Biochemist: The target is the large ribosomal subunit protein uL29 from Myxococcota, and the binder is a nanobody.
Target sequence: MKPEDIRGNTVEELAVLEGDLRRRLWKARFDNHTNQLDDTSTIQKLRRDLARVKTILTERRVEAANKE
Starting nanobody, the first parent sequence: QVQLQESGGGLVQAGGSLTLSCAVSGLTDSPYSMGWFRQAPGKEREFVAAINWLLDKTYYTDSVKGRFTISRDNAKNTVFLQMNSLKPEDTAVYYCAAATVALFRNVGKAEKYDYWGQGTQVTVSS

Structure prediction before any mutation:
């Protein structure tokens, strides 16, 4: 997921996406611990996507605080 | 290996209806978004409709609003396109596409979709 695609979304949409990425990451880690994860690169991809979403959400919060 | 399979195309008279379906297999988790594109002879591929899995939010190009409805099967990775009040200008090859990232914007940009079906012909006679 590219950063410019993430930045085009509202805070509410990004929050929903963050929640789902956390769920998928938890499931991938669980499946890996139980030898049920077929593609171990899944965890790193999800971590990267989640980190990008969190960074952009933080930027939005800083921008909102500066505009009061 | 990820595969998309369209079905439901065919020949219909103007004013008629068709339902297209698209099933996705081979994904390790559900897709985030799926969409329909179409290509008429001599024209570029154009966006028709898309659905976002996370919000159950639907998107349509203006020329099909009120006539076409996109939906999904909650139990399977399957999307449907109900096409009503068909016109000859709807004649095209219809392609199903799936994205492995959530598309809340830019849903009409074909390059945002990672997987594509082979297409199904829809022909609307006058």
């Amino acid at each position: 997921m590219k950063p410019e695609d993430i930045r085009g979304n509202t805070v509410e949409e990004l929050a929903v996406l963050e929640g789902d990425l956390r769920r998928r990451l938890w499931k991938a880690r669980f499946d890996n611990h139980t030898n049920q994860l077929d593609d171990t690169s899944t965890i790193q991809k999800l971590r990267r996507d989640l980190a990008r979403v969190k960074t952009i959400l933080t930027e939005r919060r800083v921008e909102a605080a500066n505009k009061e | 290996q990820v595969q998309l399979q369209e079905s439901g195309g065919g020949l219909v008279q103007a004013g008629g209806s068709l339902t297209l379906s698209c099933a996705v297999s081979g994904l390790t988790d559900s897709p985030y978004s799926m969409g329909w594109f179409r290509q008429a002879p001599g024209k570029e591929r154009e966006f028709v409709a898309a659905i976002n899995w996370l919000l159950d939010k639907t998107y349509y190009t203006d020329s099909v609003k009120g006539r076409f409805t996109i939906s999904r099967d909650n139990a399977k990775n399957t999307v449907f396109l109900q096409m009503n009040s068909l016109k000859p200008e709807d004649t095209a090859v219809y392609y199903c596409a799936a994205a492995t990232v959530a598309l809340f914007r830019n849903v009409g940009k074909a390059e945002k979709y990672d997987y594509w079906g082979q297409g199904t012909q829809v022909t609307v006679s006058s």
All the structures and binding outcomes we discuss are computed; none has been measured. The first design carries V101A and L103A, both in CDR3. Favourable or unfavourable for binding?

Structural biologist: Neither; it is predicted to be neutral. Val101 rests against the target's Met1, and Ala101 loses that contact, but neighbouring Ala102 picks it up. Residue 103 has no lasting target contact before or after. Elsewhere, the binder's Arg105 loses its salt bridge to the target's Glu13, while Asn106 gains a hydrogen bond to Asp5. These gains and losses may offset each other. The parent sequence stays.

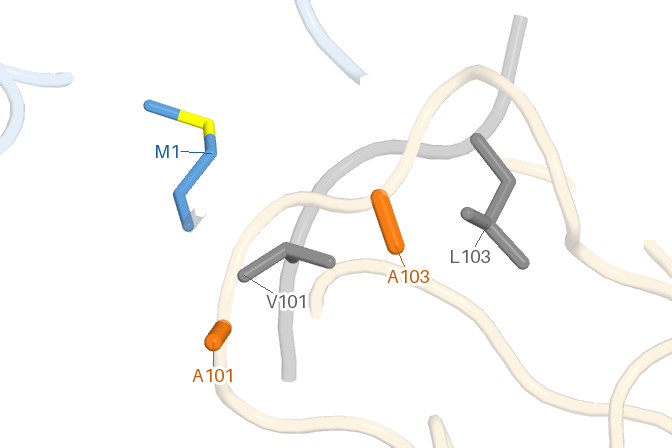
Close-up of V101A and L103A, with the old side chains in gray, the new ones in orange and the target's Met1 in blue. Dashes in these pictures mark polar contacts in a single prediction; the text goes by what most predictions agree on, which may be fewer bonds.

Biochemist: Next, L54I in CDR2 with N106Y in CDR3. Can I order this pair without worrying about losing binding?

Structural biologist: Yes, predicted binding should hold steady. Leu54 sits against the target's Leu17 and Asp20; Ile54 touches Val16 and Asp20 instead, so the site stays greasy. Tyr106 gains contact with Asp5, but Arg105 again loses its salt bridge to Glu13. The parent sequence is unchanged.

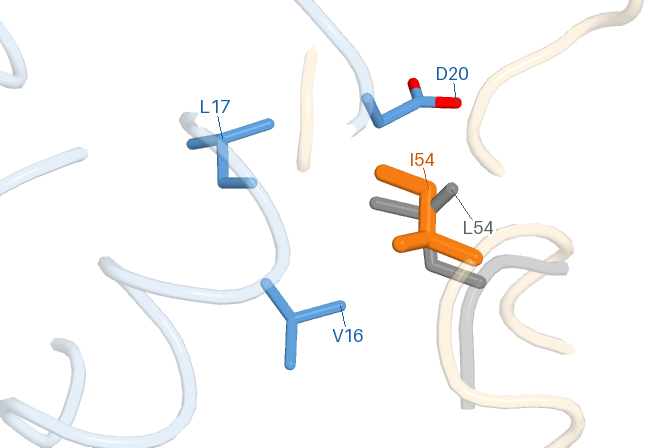
Close-up of L54I beside the target's Val16, Leu17 and Asp20.

Biochemist: Now L103A on its own. Is that variant a stronger binder?

Structural biologist: No, it is predicted to bind about as well. Neither Leu103 nor Ala103 holds a lasting contact with the target, so trimming the side chain probably costs little here. Nearby, Lys57 gains a salt bridge to the target's Glu13, without a visible benefit. The parent sequence stays.

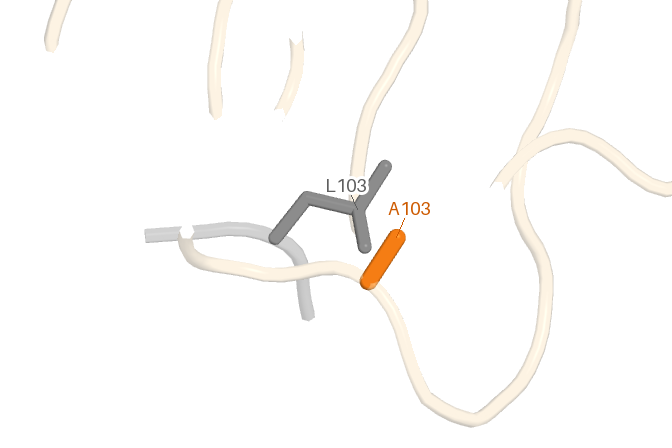
Close-up of L103A, with the old binder laid onto the new pose and no target residue close enough to be drawn.

Biochemist: L54I comes back, this time with K57G, also in CDR2. Favourable or unfavourable?

Structural biologist: Unfavourable, by prediction. The model finds no reliable placement for this variant, so there are no new contacts to read. In the parent sequence Leu54 touches the target's Leu17 and Asp20, while Lys57 has no lasting contact. The contacts don't explain the loss, and the pair can't be separated. The parent sequence stays.

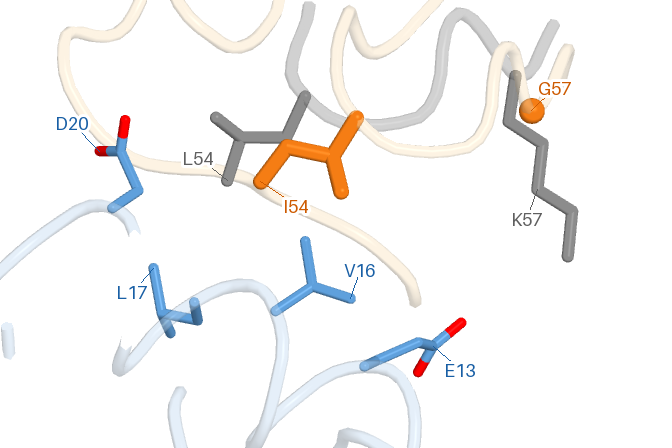
Close-up of L54I and K57G near the target's Glu13, Val16, Leu17 and Asp20.

Biochemist: The next design combines S30D and Y32H in CDR1 with L54I in CDR2. Can I order it without worrying?

Structural biologist: No, predicted binding likely drops. Again the model offers no dependable pose. In the parent sequence, the backbone of Ser30 and the side chain of Tyr32 both hydrogen-bond to the target's Arg24, and Tyr32 also lies against it. Histidine is smaller than tyrosine and may cover Arg24 less well, but three changes came together and none can be blamed alone. The parent sequence stays.

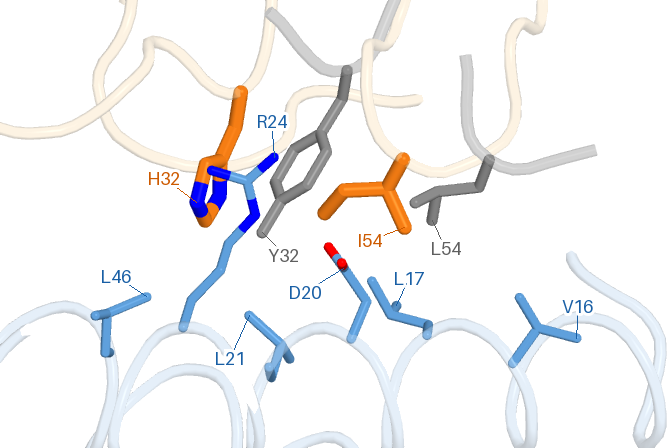
Close-up of Y32H and L54I near the target's Val16, Leu17, Asp20, Leu21, Arg24 and Leu46.

Biochemist: Then D29L in CDR1 with V101A in CDR3. Is this variant a stronger binder?

Structural biologist: Yes, it is predicted to be stronger. Asp29 makes a salt bridge with the target's Arg24. Leu29 gives that up and rests against Thr42 and Leu46 instead. Ala101 only grazes Met1, where Val101 had a fuller contact. A greasy side chain beside Leu46 may repay the lost charge pair, though the two changes weren't separated. Both go into the new parent sequence.

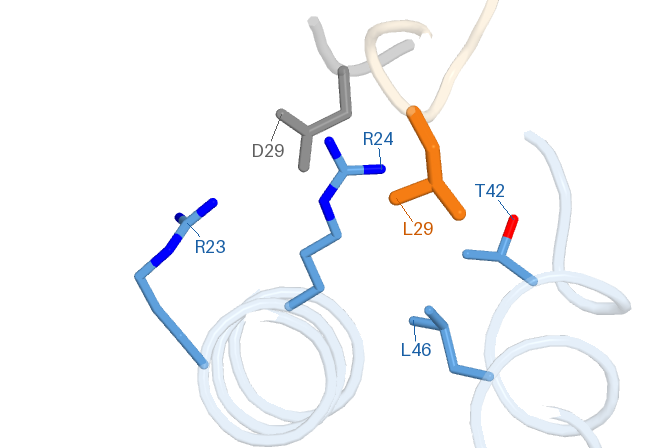
Close-up of D29L near the target's Arg23, Arg24, Thr42 and Leu46.

Biochemist: On that parent, L103A with R105G, both in CDR3. Favourable or unfavourable?

Structural biologist: Strongly unfavourable, by prediction, and with no trustworthy pose. In this parent sequence Arg105 does a lot: a salt bridge to the target's Glu13 and hydrogen bonds to Asn9 and the backbone of Gly8. Glycine has no side chain to replace them. L103A alone was neutral in the starting sequence, so the arginine is the likelier loss, but that is an inference. The parent sequence stays.

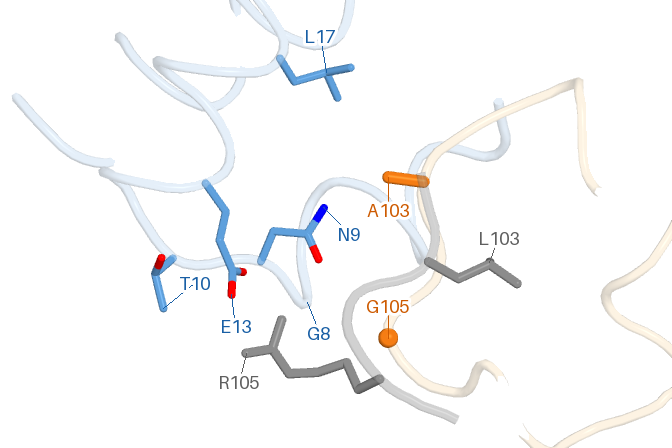
Close-up of R105G and L103A, with the variant laid onto the earlier design's pose, near the target's Gly8, Asn9, Thr10, Glu13 and Leu17.

Biochemist: Three CDR3 changes now: L103A, F104W and V107I. Can I order them without worrying about losing binding?

Structural biologist: Yes, predicted binding should improve, and by a large margin. Phe104 lies against the target's Asn9 and Glu13. Trp104 keeps both, adds Leu17, and gains a backbone hydrogen bond to Asn9. Ala103 now meets Asp5, and the backbone of Ala102 also bonds to Asn9. Residue 107 has no lasting contact either way. Tryptophan's larger aromatic surface may help, but the trio shares the credit. All three enter the parent sequence.

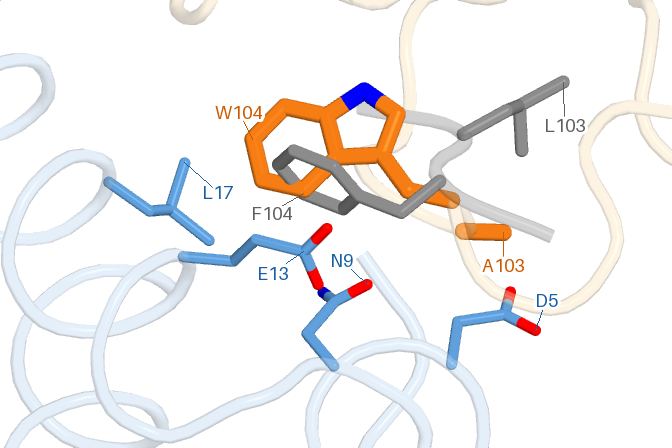
Close-up of F104W and L103A near the target's Asp5, Asn9, Glu13 and Leu17.

Biochemist: Next, P31Q in CDR1 with A102M in CDR3. Is it a stronger binder?

Structural biologist: No, it is predicted to be much weaker, with no reliable pose. Pro31 only brushes the target's Arg24. Ala102 is more engaged, touching Met1 and Leu17 while its backbone bonds to Asn9. Methionine is much bulkier and may not fit there, though P31Q could contribute. The parent sequence stays.

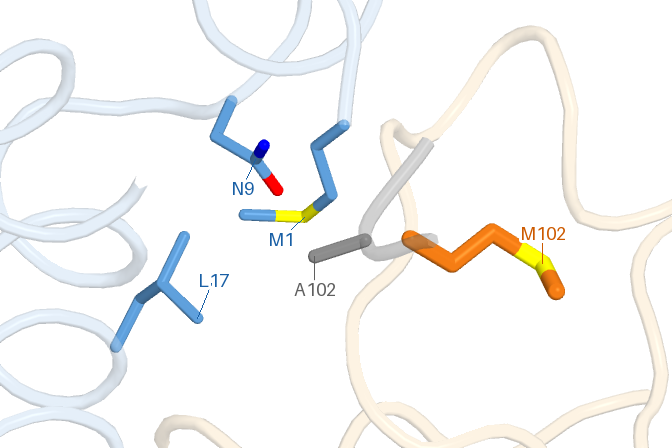
Close-up of A102M near the target's Met1, Asn9 and Leu17.

Biochemist: Two CDR2 changes: L54M and Y59V. Favourable or unfavourable?

Structural biologist: Strongly unfavourable, by prediction. Leu54 now touches the target's Val16, Leu17 and Asp20, while Tyr59 just grazes Glu13. The variant has no dependable pose, so the contacts can't show why it fails or which change matters more. The parent sequence stays.

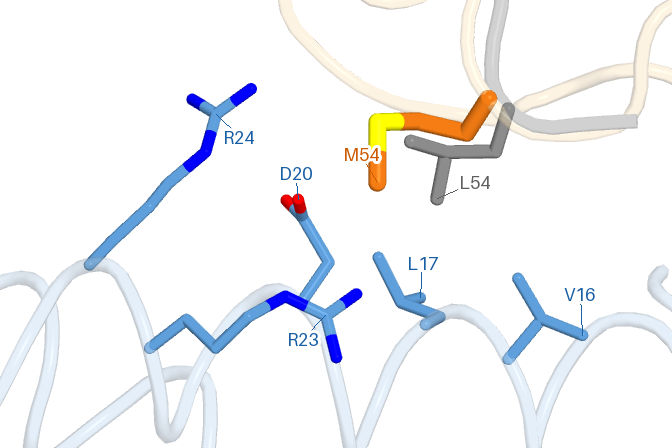
Close-up of L54M, with the variant laid onto the earlier design's pose, near the target's Val16, Leu17, Asp20, Arg23 and Arg24.

Biochemist: S30T alone, in CDR1. Can I order it without worrying?

Structural biologist: No, predicted binding likely drops. That is surprising on paper: Thr30 keeps the backbone hydrogen bond to the target's Arg24 and adds another hydrogen bond to the same residue. Tyr32 even gains contact with Asp20. The contacts don't explain the loss. The parent sequence stays.

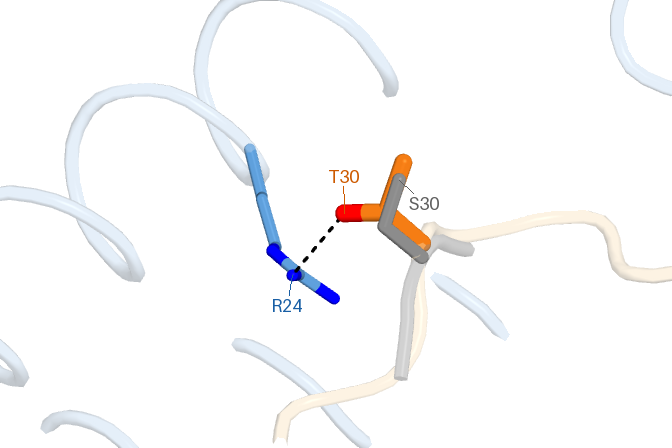
Close-up of S30T beside the target's Arg24.

Biochemist: Now W53L in CDR2, with R105G in CDR3 tried again. Is this variant a stronger binder?

Structural biologist: Yes, it is predicted to be stronger. Residue 53 has no lasting target contact before or after. In the present parent sequence Arg105 merely rests against the target's Gly8, having lost its earlier polar contacts, and Gly105 grazes Gly8 and Asn9. With less to lose, glycine may be easier to accept here, though the pair isn't separated. Both changes are carried forward.

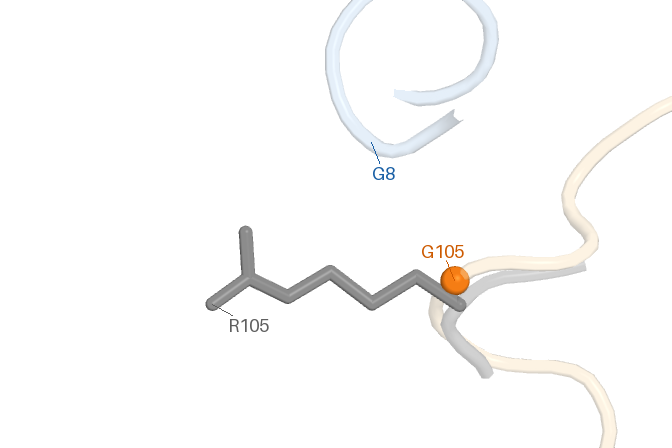
Close-up of R105G beside the target's Gly8.

Biochemist: The next design has S30D in CDR1, L54Y in CDR2 and A101G in CDR3. Favourable or unfavourable?

Structural biologist: Unfavourable, by prediction. Tyr54 gains hydrogen bonds to the target's Asp20 and Arg24 but loses Leu17. Trp104 also loses Leu17, Tyr32 loses Met1, and Lys57 loses a salt bridge to Glu13. Asp30 keeps its backbone bond to Arg24, and residue 101 only grazes Met1 either way. The lost contacts may outweigh the new bonds, but no single change can be blamed. The parent sequence stays.

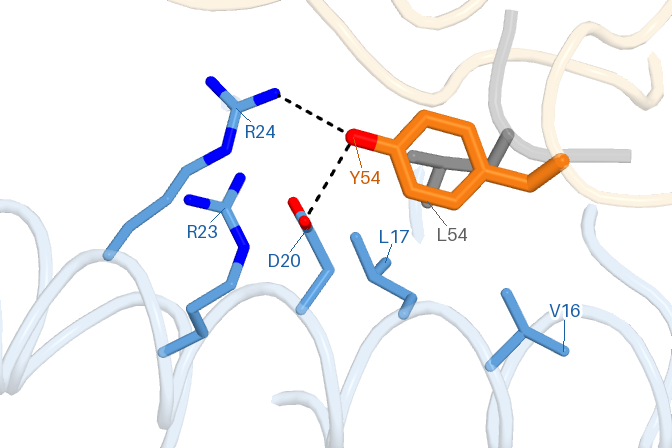
Close-up of L54Y near the target's Val16, Leu17, Asp20, Arg23 and Arg24.

Biochemist: L29F alone, in CDR1. Can I order it without worrying about losing binding?

Structural biologist: Yes, predicted binding should improve. Leu29 touches the target's Arg24 and Leu46; Phe29 keeps both and adds Lys27. Its larger aromatic side chain plausibly covers more of this patch, and that seems to outweigh Tyr32 losing Met1 and Leu54 losing Leu17. As a single change, it earns the credit itself. Phe29 joins the parent sequence.

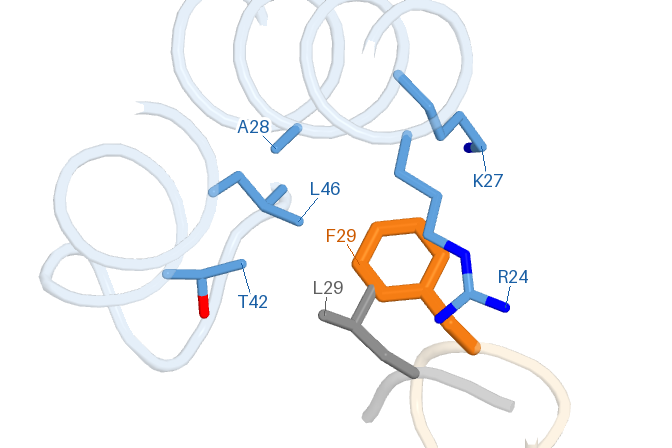
Close-up of L29F near the target's Arg24, Lys27, Ala28, Thr42 and Leu46.

Biochemist: Then S30K in CDR1 with A101S and A103G in CDR3. Is it a stronger binder?

Structural biologist: No, it is predicted to be much weaker. Lys30 keeps the backbone bond to the target's Arg24, but Phe29 loses Arg24, Lys27 and Leu46 altogether. Gly103 only grazes Asp5 and its neighbours, where Ala103 had a firmer contact with Asp5. New backbone bonds from Trp104 and Gly105 to Asp5 don't rescue it. Losing the Phe29 contacts may be the main cost, but the three changes can't be separated. The parent sequence stays.

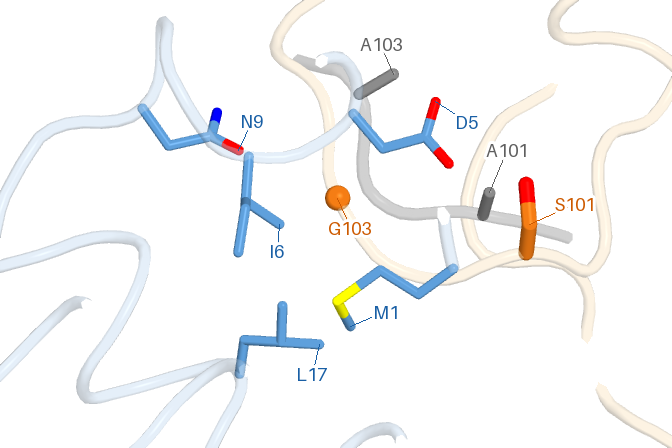
Close-up of A103G and A101S near the target's Met1, Asp5, Ile6, Asn9 and Leu17.

Biochemist: One change in each CDR: S30E, L55F and A102L. Favourable or unfavourable?

Structural biologist: Strongly unfavourable, by prediction, and the pose shifts. Glu30 forms salt bridges with the target's Arg23 and Arg24 but also sits near Asp20, a like charge. Phe55 loses Glu12. Leu102 keeps Met1 and Leu17 but loses the backbone bond to Asn9, and Phe29 loses Arg24 and Lys27. The new salt bridges may not pay for all that; which change starts the shift is unclear. The parent sequence stays.

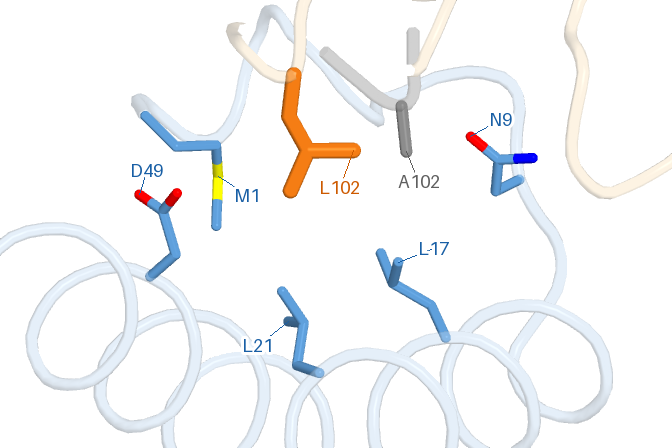
Close-up of A102L near the target's Met1, Asn9, Leu17, Leu21 and Asp49.

Biochemist: L54I in CDR2 again, now with K112F in CDR3. Can I order it without worrying?

Structural biologist: No, predicted binding likely drops, and by a lot. Lys112 makes a salt bridge with the target's Asp5, which an uncharged phenylalanine can't form, and Phe112 finds no lasting contact. Ile54 still touches Leu17 and Asp20. The lost charge pair is a reasonable suspect, but the whole pose differs and the changes came together. The parent sequence stays.

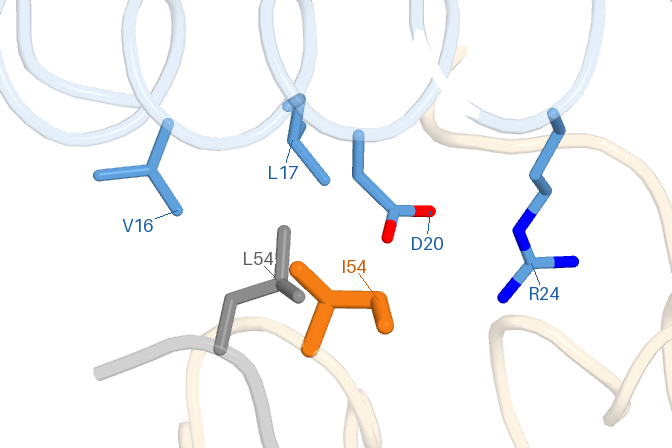
Close-up of L54I near the target's Val16, Leu17, Asp20 and Arg24.

Biochemist: G105S alone, in CDR3. Is this variant a stronger binder?

Structural biologist: No, it is predicted to bind about as well. Gly105 grazes the target's Gly8 and Asn9, while Ser105 rests more firmly against Gly8. That small gain in contact brings no predicted benefit. The parent sequence stays.

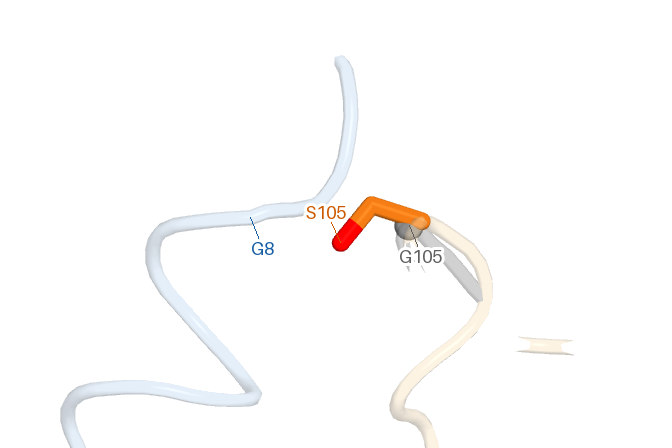
Close-up of G105S beside the target's Gly8.

Biochemist: And A101T with A103L, both in CDR3. Favourable or unfavourable?

Structural biologist: Strongly unfavourable, by prediction. Thr101 gains a fuller contact with the target's Met1, but Leu103 loses the contact that Ala103 makes with Asp5. A bulky, greasy leucine may suit that acidic spot poorly, though A101T could share the blame. The parent sequence stays.

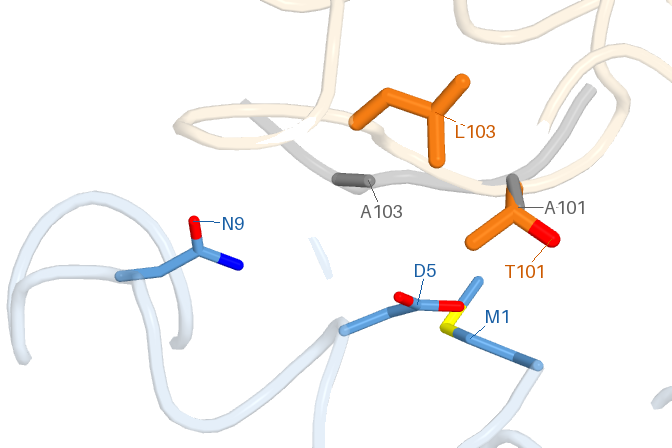
Close-up of A101T and A103L near the target's Met1, Asp5 and Asn9.

Biochemist: So which sequence is the overall best, and how does it differ from the start?

Structural biologist: It is the parent sequence reached with L29F. Against the start it carries D29F, W53L, V101A, L103A, F104W, R105G and V107I. It is predicted to bind far more strongly than the start, with a confidently modelled interface.
Final nanobody: QVQLQESGGGLVQAGGSLTLSCAVSGLTFSPYSMGWFRQAPGKEREFVAAINLLLDKTYYTDSVKGRFTISRDNAKNTVFLQMNSLKPEDTAVYYCAAATAAAWGNIGKAEKYDYWGQGTQVTVSS

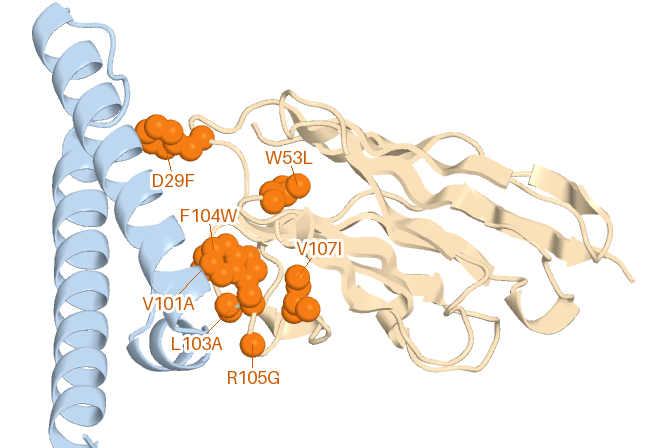
The whole final complex, with the target in pale blue, the binder in pale orange and the side chains that differ from the start as orange spheres.

Biochemist: What does this target want from a binder?

Structural biologist: The predictions favor a large, greasy side chain at binder position 29, against the target's Arg24, Lys27 and Leu46. Phenylalanine over leucine is the clearest lesson, because it was tested alone. They also favor tryptophan at 104, over Asn9, Glu13 and Leu17, though it arrived with two other changes.

Keep Ser30: threonine alone is predicted to weaken binding, and aspartate, lysine and glutamate appear only in losing combinations. Keep Tyr32, which reaches Leu17, Asp20 and Arg24, and Lys112, whose positive charge pairs with Asp5. Each was replaced only once, in a losing combination.

Alanine looks best at 102 and 103. Larger residues at 102, and glycine or leucine at 103 in the later parent, all sit in losing designs, never alone. At 105, glycine and serine look equivalent now, but removing arginine earlier coincided with a large loss, so context matters.

Leucine is the safer choice at 54, against Val16 and Asp20. Isoleucine gave one neutral design, and every other replacement there came in a losing one, always with company. Leu55 covers Glu12, Glu13 and Val16, and its one replacement, phenylalanine, also lost in company.

Above all, avoid trading the contacts of Phe29 for new polar bonds near Arg24. An added hydrogen bond or salt bridge there didn't bring a predicted gain in any of these designs.